The target was a DUF4911 domain-containing protein from Flavobacterium.

Target sequence: MNFYQLTILHKDSLHISTIQRFAHTYGAVYSAPTNNKDGITFEFEFPTYNQMKDFIAALDTLNPRLFSK

Starting minibinder: SRSKAREIIEEAILAIEEYRERARGDEETEEAADAALAVLRKLRRGPTKEEVRRYAREAIEEAKKLPRPVRGALILVLFMILDALN

In silico complex, binder last:
């Protein structure tokens, strides 16, 4: 299965729906994200490995500046 | 807010500059990063919230022409900028 877990900082909570929408353009399905002490955690499931890989690569292009803290 | 959008733009520029440096020697990737940076730098210079919003929407269509992964990175940042300006 093609599962990916992403955690963002609480200060970035305004972007929850935007991140879900972006993941959806790669075919992701998701449930409500989990609020925890480290931040807000998304769990995405992708239909194919290549879609998941492309999503991760886009995020990695922006790490650590936008998503790692 | 416009200040939040500016923060996103500045952090995205730094992220893509760092990515470009990691891709040193890969001409196609460097060109894609430079194209994305040009978009973001123009957004940074935008004089009004409305002009930034308009250009960001137009830039999404241009971003689709870029090779992966820069395409996805720029599209996500543009989405985040528009969300912050909403």
């Amino acid at each position: 299965m093609n599962f990916y877990q992403l955690t963002i900082l609480h200060k970035d909570s305004l972007h929850i729906s935007t991140i879900q929408r972006f993941a959806h353009t790669y075919g992701a399905v998701y449930s409500a994200p989990t609020n925890n002490k480290d931040g807000i955690t998304f769990e995405f499931e992708f239909p194919t490995y290549n879609q998941m890989k492309d999503f991760i690569a886009a995020l990695d292009t922006l790490n650590p500046r936008l998503f790692s803290k | 807010s416009r200040s939040k959008a500016r923060e996103i733009i500045e952090e995205a520029i730094l992220a893509i500059e760092e990515y470009r440096e990691r891709a040193r020697g890969d001409e196609e990737t460097e060109e894609a990063a430079d194209a994305a940076l040009a978009v973001l730098r123009k957004l940074r210079r935008g004089p009004t919230k409305e002009e930034v919003r308009r250009y960001a929407r137009e830039a999404i269509e241009e971003a689709k022409k870029l090779p992966r992964p820069v395409r996805g990175a720029l599209i996500l940042v543009l989405f985040m900028i528009l969300d912050a300006l909403n």

All structures here were computed, and every effect on binding is a judgment based on the predicted interface rather than a measurement.

## Design 1: L76N

Leu76, in the binder's fourth helix, lay against the target's Phe22, Leu62 and Phe67. Replacing it with asparagine was predicted to be severely damaging. The binder could no longer be placed reliably on the target, probably because a polar amide is costly to bury among hydrophobic side chains.

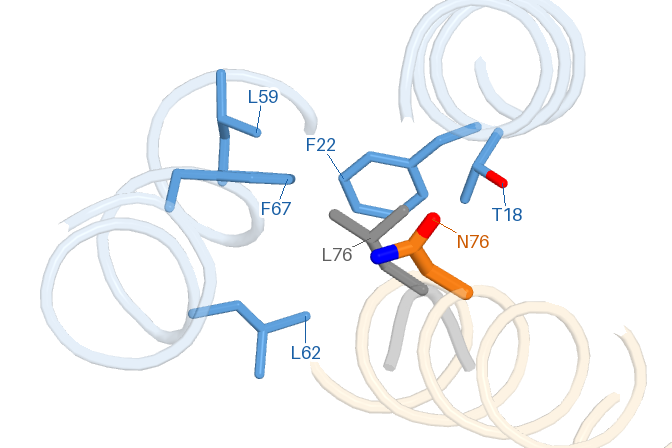
L76N near target Phe22, Leu62 and Phe67, with the old side chain in gray, the new one in orange and target residues in blue. These views use one predicted model apiece and draw its polar contacts as dashes; the discussion ignores those that don't recur across predictions.

## Design 2: A15T/A73R

Ala15 in the binder's first helix touched target Leu62 and Arg65, while Ala73 in the fourth touched target Thr61 and Leu62. This pair of replacements ranked far lower than the start. No dependable binding arrangement emerged. Larger, more polar residues may not fit where these alanines meet the target, though neither replacement was tested alone.

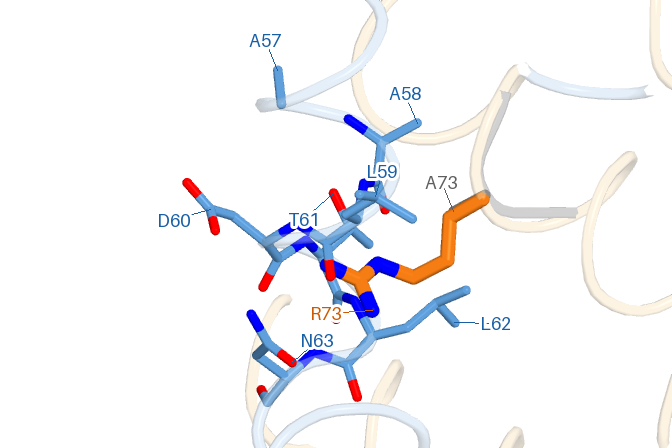
A73R laid onto the earlier design's pose, near target Ala58, Thr61 and Leu62.

## Design 3: Y19W/M80L

Binder Tyr19, in the first helix, rested on target Thr61, and binder Met80, in the fourth, on target His15. The predicted effect was negative. Both new residues kept those partners, and binder Glu11 added packing against target Arg65, so the contacts do not explain the decline.

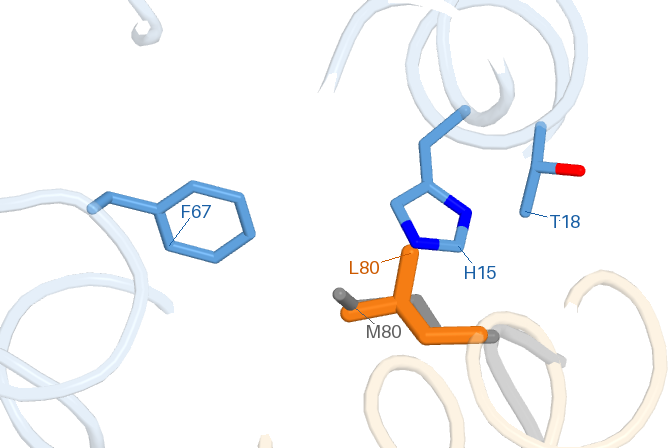
M80L beside target His15, Thr18 and Phe67.

## Design 4: K4M/Y19F

In the binder's first helix, Lys4 formed a salt bridge with target Asp12 but sat near target Lys11, and Tyr19 touched target Thr61. The design was predicted to bind more tightly and became the running best. Met4 met target Leu14 and Phe19 stayed on Thr61, although binder Asp83 lost its hydrogen bond to target His15. Relief of lysine-to-lysine repulsion may have helped, as may removal of the tyrosine hydroxyl; the effects cannot be separated.

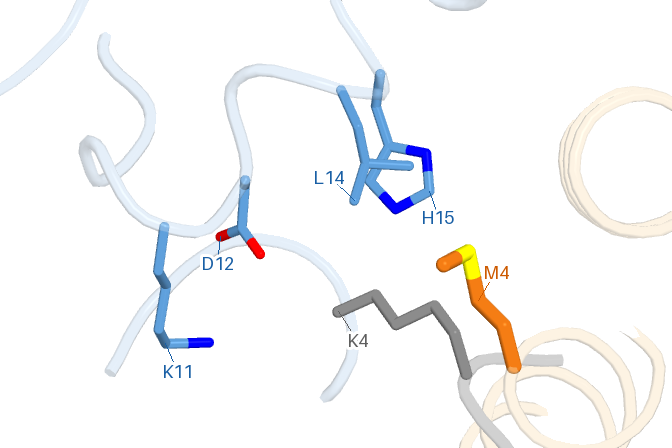
K4M with target Lys11, Asp12 and Leu14.

## Design 5: R68E

Arg68, in a binder loop, lay against target Asp54 and formed a salt bridge with it. Reversing the charge was predicted to be advantageous, and the replacement was carried forward. Glu68 leaned on target Tyr26 and hydrogen-bonded to it, which apparently outweighed having a negative charge beside Asp54. Elsewhere, binder Met4 lost contact with target Leu14.

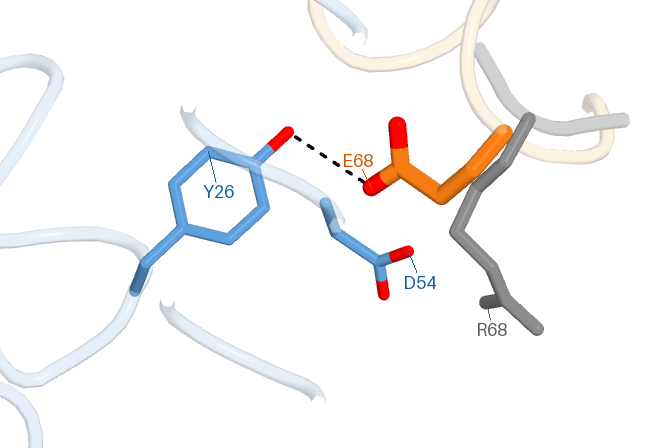
R68E next to target Tyr26 and Asp54.

## Design 6: E11F/L76M

Glu11, in the binder's first helix, formed a salt bridge with target Arg65 and touched Leu66 and Lys69 nearby. Binder Leu76 occupied the hydrophobic patch of target Phe22, Leu62 and Phe67. Together, the replacements were predicted to diminish binding sharply. Phe11 touched Arg65 without the charge pairing, while Met76 kept the patch and also reached target Thr18 and Ile19. The lost salt bridge or a poorer fit by flexible methionine could be responsible.

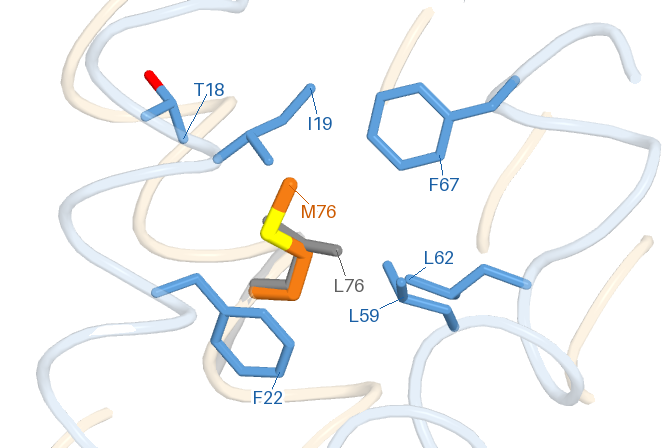
L76M among target Thr18, Ile19, Phe22, Leu62 and Phe67.

## Design 7: M80I

In the running best, Met80 contacted target His15 and Phe67. Isoleucine was predicted to be tolerated, but brought no clear gain and was not kept. It retained only Phe67, while binder Phe79 picked up target Thr18, so the small changes may have balanced out.

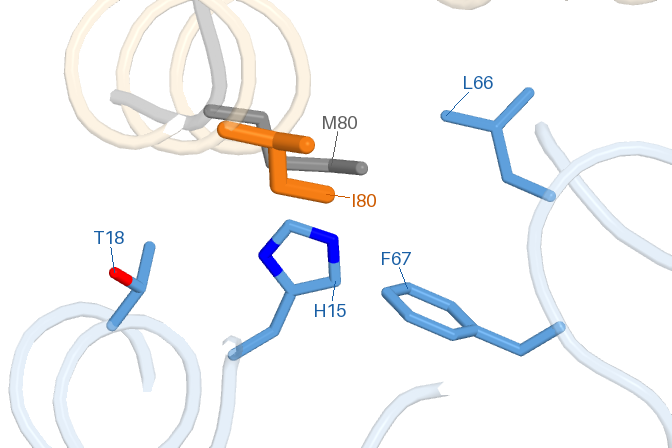
M80I near target His15, Thr18 and Phe67.

## Design 8: A15I

Binder Ala15, which sat against target Leu62 and Arg65, was now changed alone. The design ranked lower than the running best. Ile15 also reached target Leu66, and packing against Arg65 was gained by binder Glu11 but lost by binder Leu14. The branched side chain probably crowded a spot better suited to a methyl group.

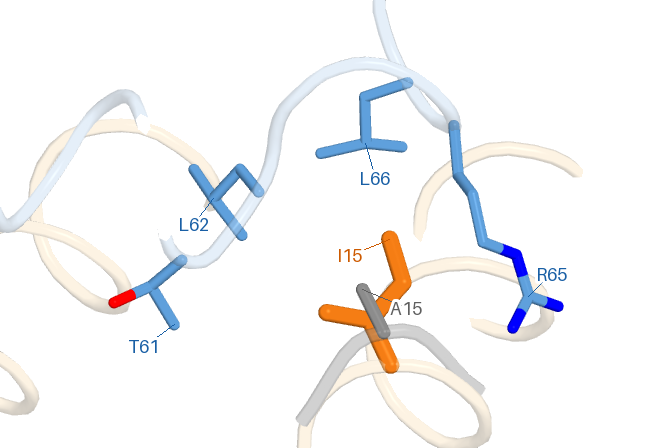
A15I facing target Leu62, Arg65 and Leu66.

## Design 9: L14P

Leu14, in the binder's first helix, touched target Arg65. With proline there, the ranking was essentially unchanged, and the running best kept leucine. Pro14 still met Arg65, and binder Met4 regained the target's Leu14. Proline usually strains a helix, and the contacts do not show why it carried no clear cost here.

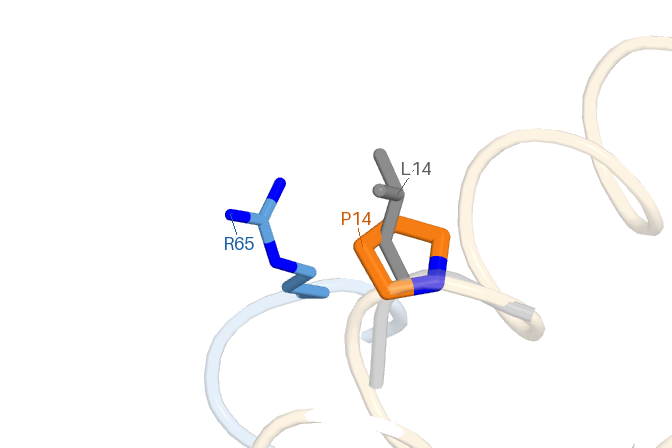
L14P beside target Arg65.

## Design 10: E11M

This replacement removed binder Glu11, the salt-bridge partner of target Arg65 and a neighbor of target Leu66 and Lys69. The predicted effect was neutral, so glutamate stayed. Met11 lay along Arg65 and Leu66, and binder Met4 again reached target Leu14. Packing can apparently substitute for this salt bridge, suggesting that design 6 suffered from the phenylalanine ring, Met76 or both, rather than from lost charge alone.

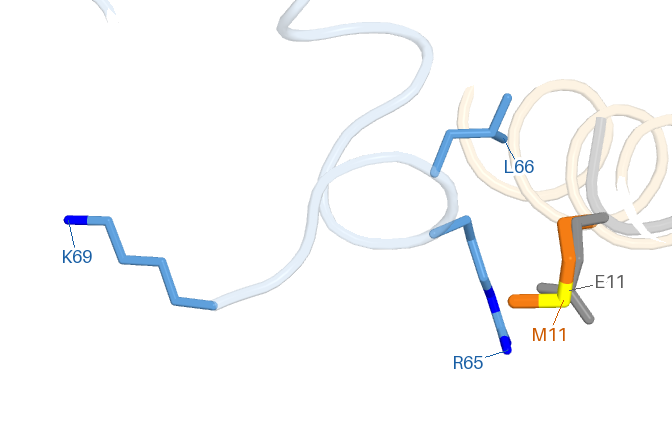
E11M with target Arg65, Leu66 and Lys69.

## Design 11: P69L

Pro69, at the start of the binder's fourth helix, sat on target Ala57. The leucine version was predicted to bind much more weakly. Leu69 only grazed target Thr61, binder Glu68 lost its packing on target Tyr26, and binder Asp83 lost a hydrogen bond to target Thr18, despite some contacts gained elsewhere. Proline's compact, rigid ring may position both the helix and the preceding loop.

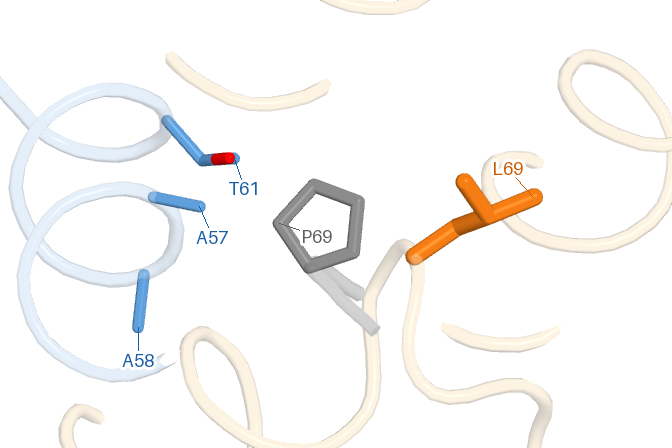
P69L near target Ala57, Ala58 and Thr61.

## Design 12: A15L/L76I

Binder Ala15 touched target Leu62 and Arg65, and binder Leu76 spanned target Phe22, Leu62 and Phe67. The combination ranked far lower than the running best. Leu15 kept alanine's partners, but binder Leu14 again lost Arg65, and Ile76 reached only Phe22. Crowding at position 15 and poorer coverage of the hydrophobic patch could both have contributed.

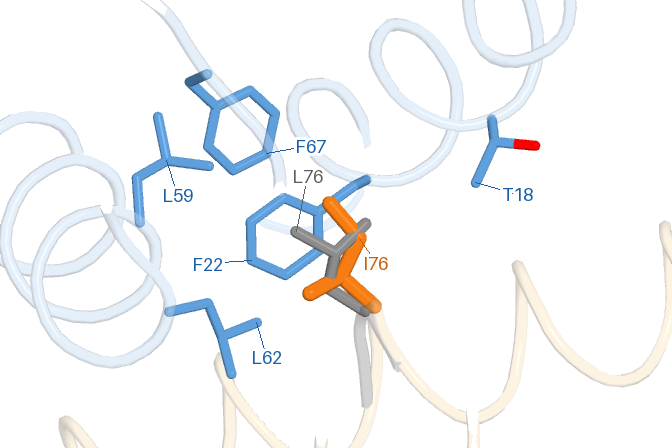
L76I with target Phe22, Leu62 and Phe67.

## Design 13: P69W

Binder Pro69, resting on target Ala57, was next exchanged for tryptophan. The predicted effect was strongly negative. Trp69 met target Thr61 instead, and binder Glu68 lost both its hydrogen bond and its packing with target Tyr26. As with leucine, the disturbance reached the neighboring residue, supporting a structural role for proline.

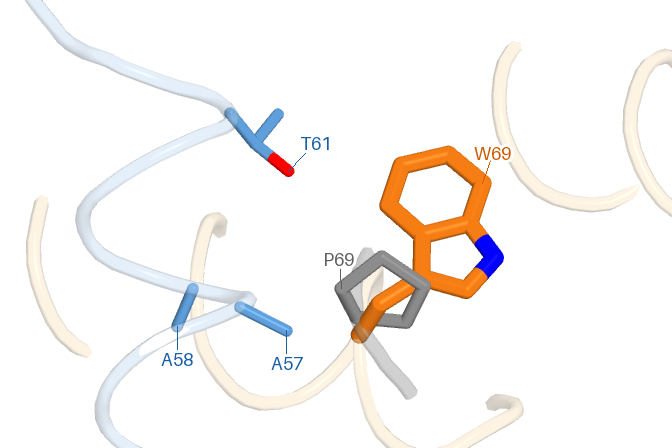
P69W beside target Ala57, Ala58 and Thr61.

## Design 14: F79A

Phe79, in the binder's fourth helix, lay across target Arg21, Phe22 and Thr25. Trimming it to alanine was predicted to boost binding, giving a new running best. Ala79 only brushed target Thr18, while binder Asp83 now touched and hydrogen-bonded to target His15. Binder Glu68 was no longer close to the like-charged target Asp54, and binder Ile75 left Phe22. Despite its contacts, the ring may have prevented the helix from settling into a better position.

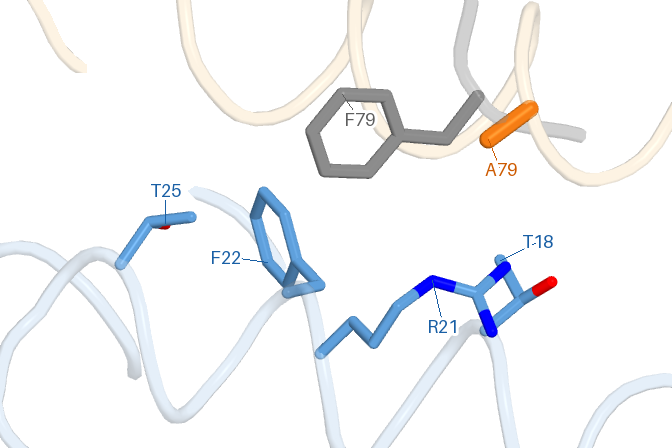
F79A near target Thr18, Arg21, Phe22 and Thr25.

## Design 15: E68R/G72F

Binder Glu68 hydrogen-bonded to target Tyr26, and Gly72 in the fourth helix made only glancing contact with target Phe22, Tyr26 and Ala58. Changing both was predicted to be highly damaging. Arg68 traded Tyr26 for the salt bridge to target Asp54, while Phe72 pressed against Phe22 and Tyr26. Design 5 suggests that the reversal cost something, and the new ring may also have acted as a wedge.

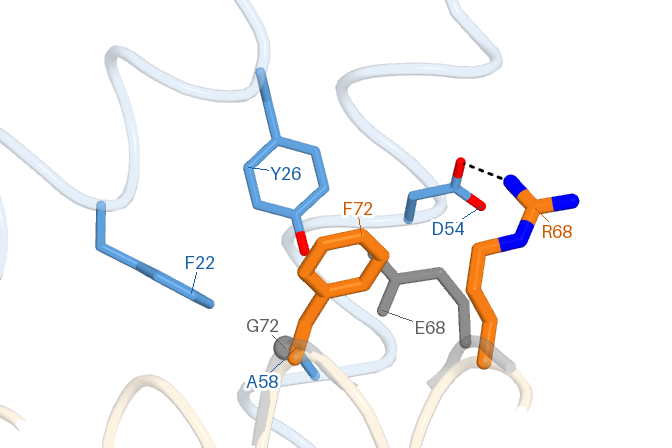
G72F and E68R with target Phe22, Tyr26, Asp54 and Ala58.

## Design 16: E18Y

Glu18, in the binder's first helix, formed a salt bridge with target Arg65. Tyrosine ranked about level with the running best and was not adopted. Tyr18 found no consistent partner on the target, which suggests that this salt bridge added little, perhaps because binder Glu11 also paired with Arg65.

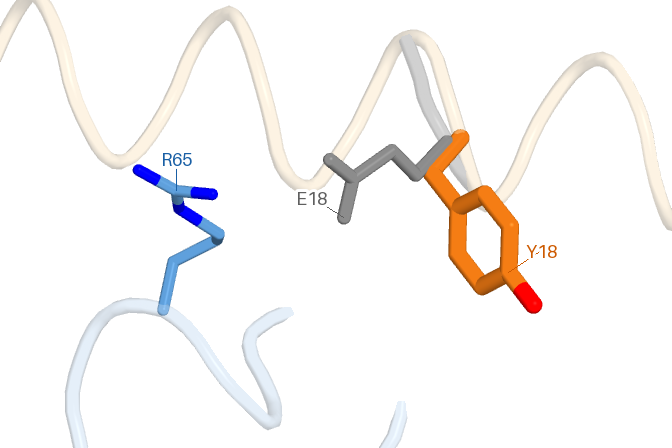
E18Y near target Arg65.

## The overall best design

Design 14, carrying K4M/Y19F/R68E/F79A, was the overall best. It ranked far higher than the start, and its interface was predicted with confidence.

Final sequence: SRSMAREIIEEAILAIEEFRERARGDEETEEAADAALAVLRKLRRGPTKEEVRRYAREAIEEAKKLPEPVRGALILVLAMILDALN

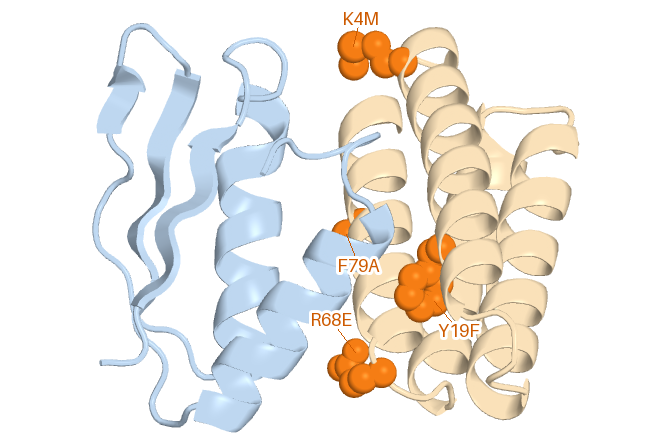
The whole final complex, with the target in pale blue, the binder in pale orange and side chains that differ from the start as orange spheres.

## What this target wants from a binder

The predictions favored a hydrophobic center, with binder Leu76 covering target Phe22, Leu62 and Phe67, flanked by binder Ala73, Val77 and either methionine or isoleucine at position 80. Around it, they favored binder Pro69 on target Ala57 and binder Glu68 hydrogen-bonded to target Tyr26. The best design also paired its Asp83 with target His15 and Thr18.

Alanine was preferred over the larger residues tried at binder positions 15 and 79. Binder Met4 and Phe19 were favored as a pair, although Met4 lay outside the final interface. Binder positions 11, 14 and 18, around target Arg65, each tolerated a quite different side chain.

The predictions argued most directly against replacing binder Pro69 with a larger residue. Every design that altered Leu76 or enlarged Gly72 or Ala73 also ranked far lower, though among these only L76N was tested alone. Overall, they favored keeping the central leucine and avoiding extra bulk where the binder's helices approach the target closely.